# Fitting an antibody to a strand-and-loop surface of amylopullulanase

How does an antibody grip a surface rich in small, polar side chains? This site on amylopullulanase from Pelotomaculum, possibly a single domain of the enzyme, mixes threonines and serines with a few hydrophobic residues and exposed backbone. A binder must cover nonpolar surface while compensating the polar groups it takes away from water. All structures and outcomes here are computed, so every binding effect is a prediction and none is a measurement.

The target sequence: MSLTWTAVTGATSYNVKRANTAGGSYTTLATIVTETNYSDTIITNGTTYYYVVTAVNANGESGNSNEVSVTPQEPQPGSPTVYRLQQTMLK

The starting antibody Fv: VH: QVQLQESGPGLVAPSQSLSITCTVSGFSLTSVAVNWVRQPPGKGLEWLGMILKNGATIYNSALKSRLSISKDNSKSQVFLKMNSLHTDDTARYYCARGKSRSLDYWGQGTTVTVSS VL: DIVLTQSPASLSASVGETVTITCRASGNVYNNLAWYQQKQGKSPQLLVYYANNLADGVPSRFSGSGSGTQYSLKINSLQPDDFGSYYCQHFFKRLTFGGGTKLEIK

A model of the two together, with the target as the first chain:
Amino acid sequence: MSLTWTAVTGATSYNVKRANTAGGSYTTLATIVTETNYSDTIITNGTTYYYVVTAVNANGESGNSNEVSVTPQEPQPGSPTVYRLQQTMLK
Amino acid sequence: QVQLQESGPGLVAPSQSLSITCTVSGFSLTSVAVNWVRQPPGKGLEWLGMILKNGATIYNSALKSRLSISKDNSKSQVFLKMNSLHTDDTARYYCARGKSRSLDYWGQGTTVTVSS
Amino acid sequence: DIVLTQSPASLSASVGETVTITCRASGNVYNNLAWYQQKQGKSPQLLVYYANNLADGVPSRFSGSGSGTQYSLKINSLQPDDFGSYYCQHFFKRLTFGGGTKLEIK
Repeated sequence: MSLTWTAVTGATSYNVKRANTAGGSYTTLATIVTETNYSDTIITNGTTYYYVVTAVNANGESGNSNEVSVTPQEPQPGSPTVYRLQQTMLK
Repeated sequence: QVQLQESGPGLVAPSQSLSITCTVSGFSLTSVAVNWVRQPPGKGLEWLGMILKNGATIYNSALKSRLSISKDNSKSQVFLKMNSLHTDDTARYYCARGKSRSLDYWGQGTTVTVSS
Repeated sequence: DIVLTQSPASLSASVGETVTITCRASGNVYNNLAWYQQKQGKSPQLLVYYANNLADGVPSRFSGSGSGTQYSLKINSLQPDDFGSYYCQHFFKRLTFGGGTKLEIK
């Protein structure tokens, strides 16, 4: 399952976060993500996960992106599992 | 084709400084992070640090006081400097490209011997 | 920092055997774990990333598995070219290698 997002001008890295409940308590899956994508391989088909990403620079960490809800399914031909996040501006 | 190549001094005296240059091709230093890793003879791999695409650096906490990583994006070069060398710093030094939280391409490495 | 402990430190095996090497993390690494092969005198080469994804050109007899704090590299039907050292690696805040596993021909 892959997440992608638009690069934030001035960001040095990103943090990827997941929750099991919409708007819930997020667990940080990775810090210092230097790409604008991340693969979450700890998923169960039929379970809904909620993802946000933050951008990081020398001044700190941004607020959360929009939240994306994902319910992974068994792969189907021609149906890529790519989800887009849109981050807040860095302060 | 992605390539990384290290160039270093070979032999250095204790208490002096080490400088190694990593020259890259097939990708831009503005797109990815580059990592430094060393391996003493007959021993395992030790990560030294990385330089992010925007120039920010992260170091191995045990070596941070002696390390400096920098780069010149226009020359496609990454630099490692290590101060106050001891004989325990004898190792093969690698640069490697970061991708997908891993090191997908490695240079051949350069051997540095610290000896009087 | 999260410490990686590999086991066994070394093992001997014959061509055609199946072997499994393990990597234990001192904390959850959320499948941000990679495996490398290093043949004697050569640079390390990436085998597996994100715990279970094979790098390009890696034979399918290699496989990675695990989650949380326990991860494994499995090599089916060992070939002569598979002997060497194997390292696991995680990256959460800093990048850390395991101590290595030396795979020798019996």

Numbering runs sequentially along each chain, with binder residues marked VH or VL. At the start, VH meets target Thr12 and the region from Ala30 to Tyr38, while VL spans residues from target Thr27 to Ile42. Each variant is made from, and compared with, the incumbent, the best design so far.

## VH S100Y and VL F91Y

Which way does binding move with VH S100Y and VL F91Y? Sharply downward, the prediction says. In the incumbent, the backbone of VH Ser100 in CDR-H3 hydrogen-bonds to target Glu35, and VL Phe91 in CDR-L3 rests against target Ile32. The variant has no reliable pose. Added bulk or a buried hydroxyl could be responsible, but neither replacement can be singled out.

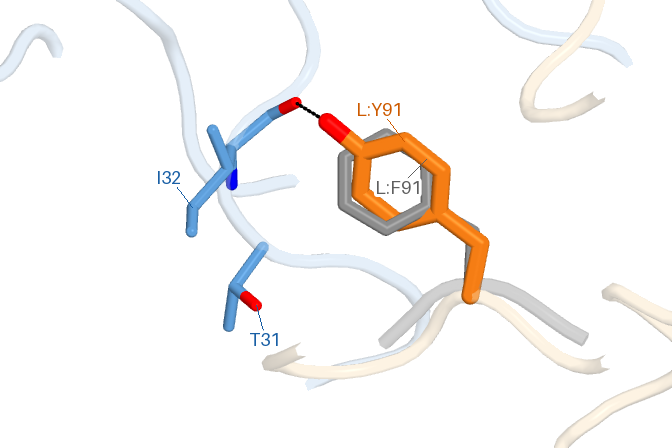
VL F91Y beside target Thr31 and Ile32, with the old side chain gray, the new one orange and the target's residues blue. These views use one predicted model apiece and draw its polar contacts as dashes; some don't hold up in repeat predictions, and the text doesn't count them.

## VH L52P, VL N32G and VL F91W

Can VH L52P with VL N32G and F91W be regarded as beneficial? No, the set is predicted to be severely detrimental. VH Leu52 in CDR-H2 covers target Thr12 and Ile32. VL Asn32 in CDR-L1 hydrogen-bonds to target Tyr38 and the Leu29 backbone. Proline constrains a loop, glycine removes an amide, and tryptophan enlarges the ring beside target Ile32. Without a trustworthy pose, all remain suspects.

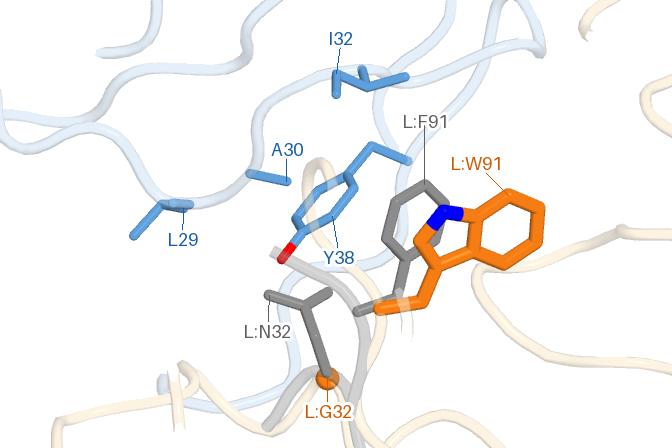
VL N32G and F91W, overlaid on the earlier pose, near target Leu29, Ala30, Ile32 and Tyr38.

## VH R101W and VL F92L

What happens to binding with VH R101W and VL F92L? It is expected to fall steeply. VH Arg101 in CDR-H3 lies against target Ala30 and Tyr38 and hydrogen-bonds to the backbone of target Thr31 and Ile32. VL Phe92 in CDR-L3 covers target Thr28, Ala30 and Thr31. Both replacements alter what faces this stretch, but the variant's placement is too uncertain to interpret.

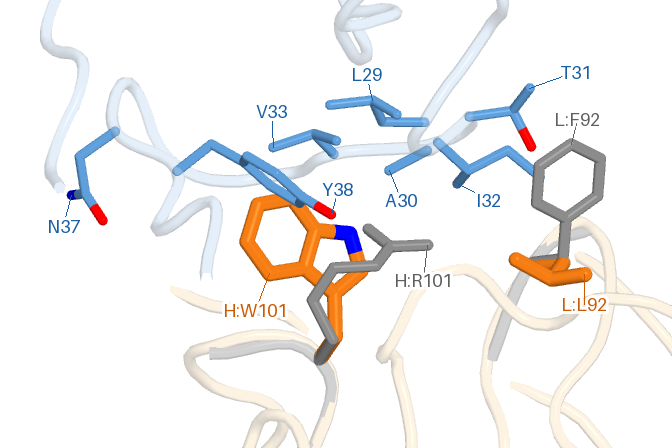
VH R101W and VL F92L, overlaid on the earlier pose, near target Leu29 through Val33 and Tyr38.

## VH R101N

What is the net effect of VH R101N alone? A large predicted loss in binding, again without a dependable pose. Asparagine is short and polar, so it may neither reach the target backbone as arginine does nor offer useful nonpolar surface in exchange.

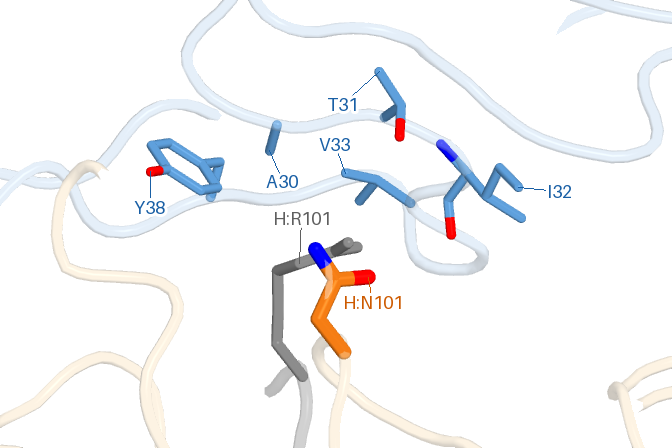
VH R101N with target Ala30 through Val33 and Tyr38.

## VL F92L

Should VL F92L go into affinity maturation? No, it seems to undermine modelled binding. Leucine keeps the backbone hydrogen bond to target Thr31 but gives up the ring's packing against target Thr28, Ala30 and Thr31. A broad aromatic face probably covers these small residues better than a branched side chain can.

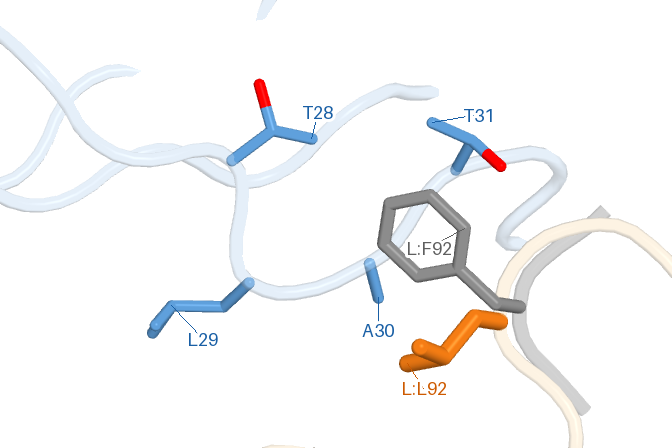
VL F92L with target Thr28 through Thr31.

## VH R101L

In which direction does VH R101L shift binding? Neither, as far as the prediction can tell, so the starting design stays. Arginine's hydrogen bonds and packing give way to a leucine contact with target Val33, and VH Lys53 gains contact with target Thr12. New packing may offset the lost bonds. Unlike asparagine, leucine suggests that this position can do without its charge.

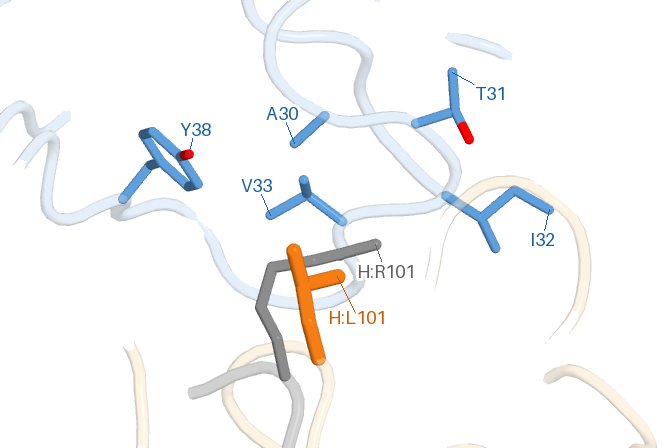
VH R101L with target Ala30 through Val33 and Tyr38.

## VH K53L, VH R101Q and VL N53T

Are VH K53L, VH R101Q and VL N53T beneficial together? Yes, predicted binding improves, and this variant becomes the incumbent. In CDR-H2, VH Leu53 packs against target Thr34, where lysine bonded to the backbone. VH Gln101 only grazes the patch that arginine held. In CDR-L2, VL position 53 trades a faint contact with target Ser39 for one with Thr41. The backbone hydrogen bond to target Thr31 passes from VL Phe92 to VL Lys93.

These contacts do not readily explain the gain, and no single replacement can claim it.

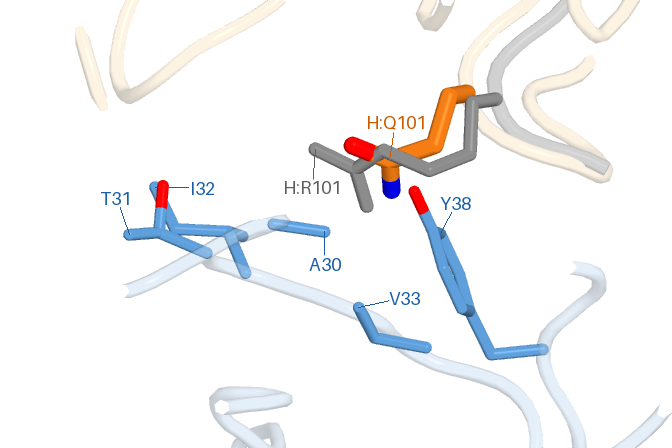
VH R101Q with target Ala30 through Val33 and Tyr38.

## VH A33V

What becomes of binding with VH A33V? It likely stays put in the model, and alanine is retained. Either side chain at this CDR-H1 position merely brushes target Thr34. VH Leu53 picks up contact with target Thr12, with no evident benefit.

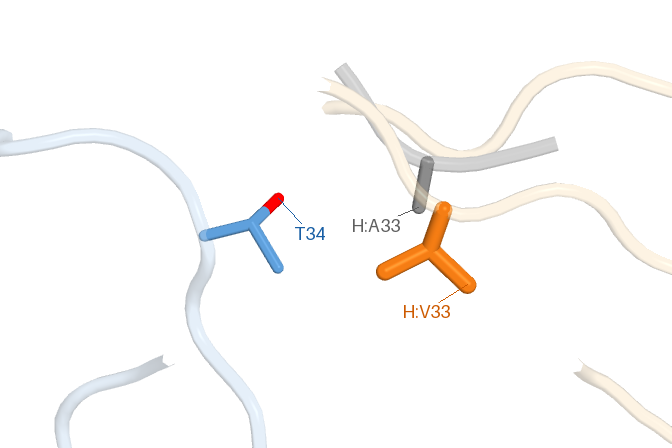
VH A33V beside target Thr34.

## VH L52P and VH N54S

What is the net result of giving the incumbent VH L52P and N54S? A predicted loss. Proline largely withdraws from target Ile32, which leucine covered, while serine preserves asparagine's contact with target Thr12. VL Phe92 regains its backbone bond to target Thr31. Poorer coverage of the isoleucine is a plausible cause, although proline is never tested alone.

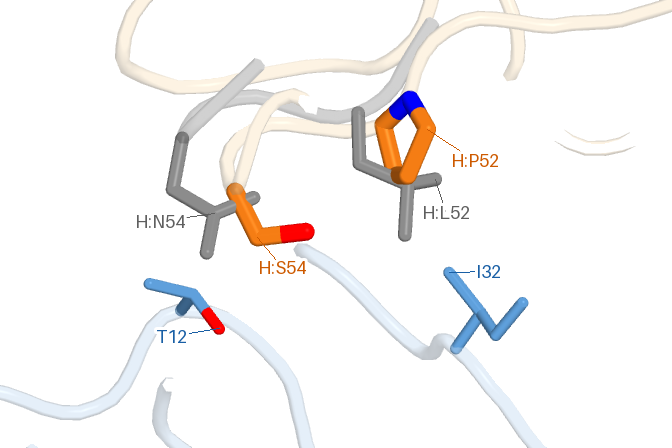
VH L52P and N54S near target Thr12 and Ile32, with the old binder overlaid on the new pose.

## VH L52F and VL L33F

Should VH L52F and VL L33F be carried forward? Yes, they seem to boost computed binding, and both join the incumbent. Where leucine met only target Ile32, VH Phe52 spreads across Thr12, Ser13, Ile32 and Thr34. VH Met50 also settles against target Ile32, while VH Leu53 loses its contact with target Thr34.

VL position 33 in CDR-L1 makes no consistent target contact before or after. The wider reach of VH Phe52 is thus the tempting explanation, but an indirect contribution from VL Phe33 cannot be excluded.

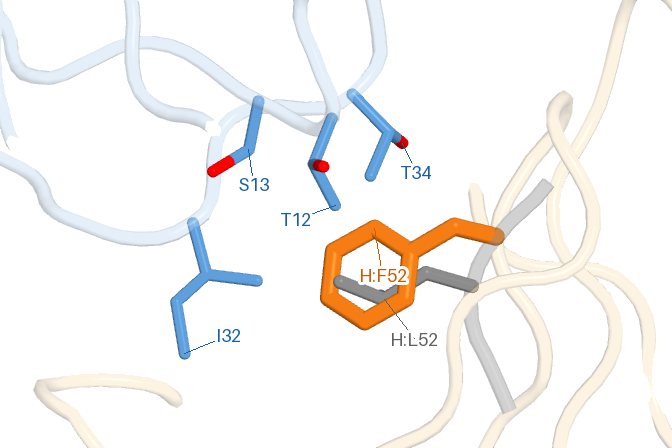
VH L52F with target Thr12, Ser13, Ile32 and Thr34.

## VH M50F

Which way does VH M50F move binding? Downward, by prediction. Both side chains at this CDR-H2 position touch target Ile32, so the contacts leave the loss unexplained. Perhaps flexible methionine fits a space that a rigid ring cannot fill comfortably.

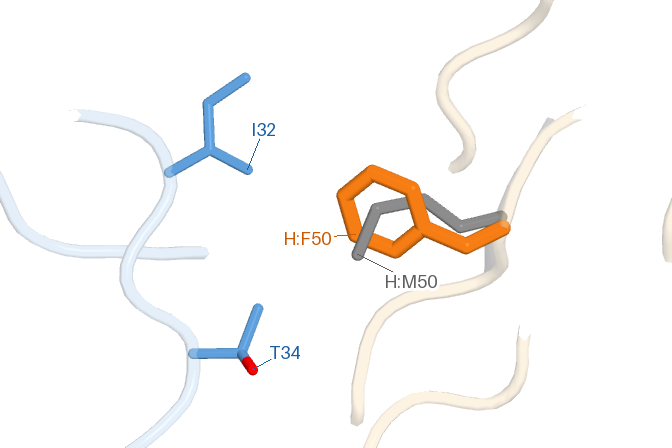
VH M50F with target Ile32 and Thr34.

## VL Y50A

Can VL Y50A be counted as helpful? No, it is predicted to be strongly detrimental. VL Tyr50 in CDR-L2 lies against target Tyr38 and Ser39, and its backbone hydrogen-bonds to target Thr41. Alanine keeps only a glancing contact with that threonine, and VL Asn32 stops packing against target Tyr38. The ring probably both covers the target and steadies neighbouring contacts.

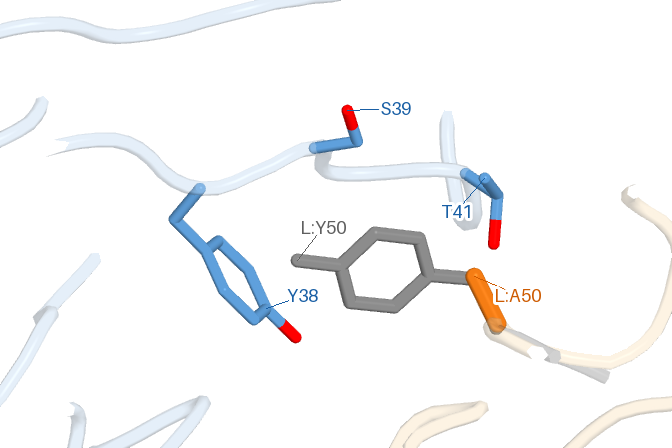
VL Y50A with target Tyr38, Ser39 and Thr41.

## VL R94S

What happens to binding in the VL R94S variant? It likely goes up, according to the model, making this the new incumbent. Neither arginine nor serine at this CDR-L3 position holds a lasting contact with the target. Removing a bulky, charged side chain might alter loop shape or electrostatics, but the contacts supply no explanation.

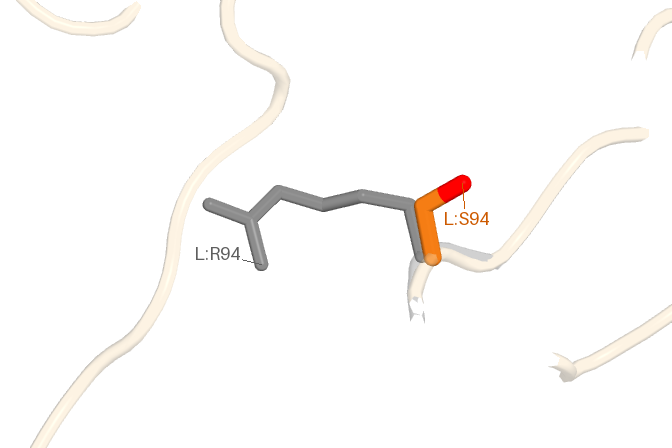
VL R94S, with no target residue close enough to be drawn.

## VH S100T, VL N31D and VL F92L

What is the net effect of VH S100T with VL N31D and F92L? A loss in predicted binding. VH Thr100 retains the backbone bond to target Glu35. VL Asp31 in CDR-L1 keeps asparagine's hydrogen bond to target Thr41 and contact with Ile42, adding packing against Thr41.

VL Leu92, however, gives up the ring's contacts with target Thr28, Leu29 and Ala30. It takes over the backbone bond to target Thr31 from VL Lys93, and VL Tyr50 loses its bond to target Thr41. Since VL F92L was unfavorable alone, it probably contributes here.

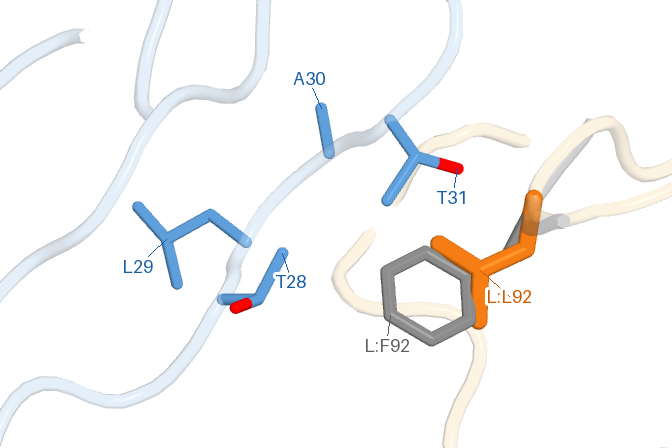
VL F92L with target Thr28, Leu29, Ala30 and Thr31.

## VH F52L, VH Q101H and VL Y50R

Do VH F52L, VH Q101H and VL Y50R belong in affinity maturation? No, together they seem to weaken modelled binding greatly. VH Leu52 holds target Thr12 and Ile32 but releases Ser13 and Thr34. VH His101 keeps the bond that glutamine now makes to the target Thr31 backbone and adds contact with Val33. VL Arg50 retains target Ser39 but loses Tyr38 and Thr41.

Nearby VH contacts reshuffle around target Thr12 and Thr34, and VL Asn32 again loses its packing against target Tyr38. Removal of the two large rings is a reasonable explanation, though the effects cannot be separated.

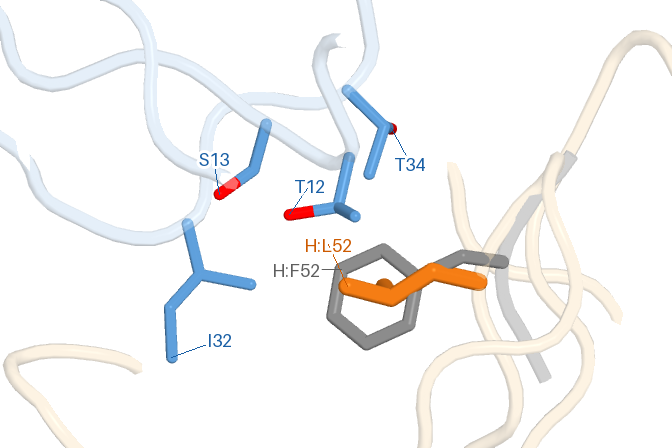
VH F52L with target Thr12, Ser13, Ile32 and Thr34.

## VH S100P

In which direction does binding go with VH S100P? Far downward, in the prediction. The backbone hydrogen bond to target Glu35 disappears, as do VL Asn32's packing against target Tyr38 and VL Tyr50's bond to target Thr41. Proline lacks the backbone NH that serine and threonine can donate, and its rigidity may disturb the wider fit.

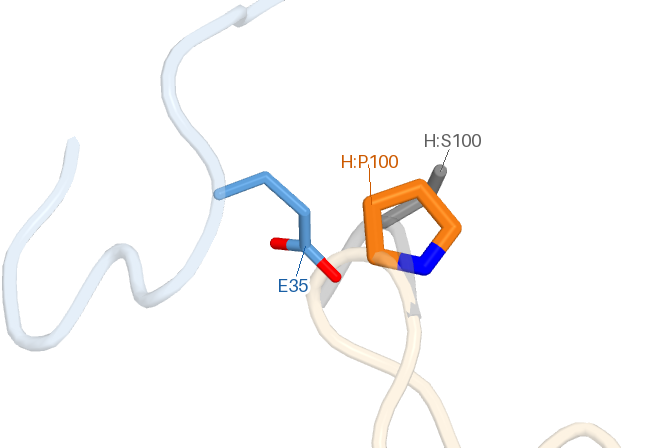
VH S100P beside target Glu35.

## The resulting design

The overall best is the incumbent established by VL R94S. It carries VH L52F, K53L and R101Q with VL L33F, N53T and R94S. Its interface is modelled with confidence, and its predicted binding is far better than that of the start.

Its sequence: VH: QVQLQESGPGLVAPSQSLSITCTVSGFSLTSVAVNWVRQPPGKGLEWLGMIFLNGATIYNSALKSRLSISKDNSKSQVFLKMNSLHTDDTARYYCARGKSQSLDYWGQGTTVTVSS VL: DIVLTQSPASLSASVGETVTITCRASGNVYNNFAWYQQKQGKSPQLLVYYANTLADGVPSRFSGSGSGTQYSLKINSLQPDDFGSYYCQHFFKSLTFGGGTKLEIK

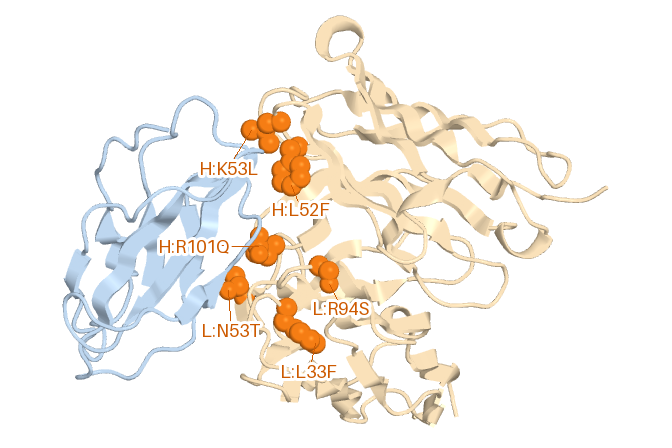
The whole final complex, with the target pale blue, the binder pale orange and the side chains that differ from the start as orange spheres.

What, then, does this target want? The predictions favor broad aromatic side chains over its patches of mostly small residues: VH Phe52 across target Thr12, Ser13, Ile32 and Thr34, VL Phe92 along target Thr28 to Ala30, and VL Tyr50 against target Tyr38 and Ser39. In the favored model, VH Met50, VH Ile58 and VL Phe91 also surround target Ile32.

Hydrogen bonds complete that interface, linking the VH Ser100 backbone to target Glu35, VL Asn31 to target Thr41, and VL Asn32 to target Leu29 and Tyr38. VH position 101 accommodates arginine, leucine or, alongside other replacements, glutamine, and serine is favored over arginine at VL 94.

The predictions discourage shrinking the rings at VL 50 and 92, and placing proline at VH 100, asparagine at VH 101 or phenylalanine at VH 50. Combinations that enlarge VL Phe91 or put proline at VH 52 also fare poorly. A ring appears to help where it covers more of the target, provided the backbone hydrogen bonds around it can still form.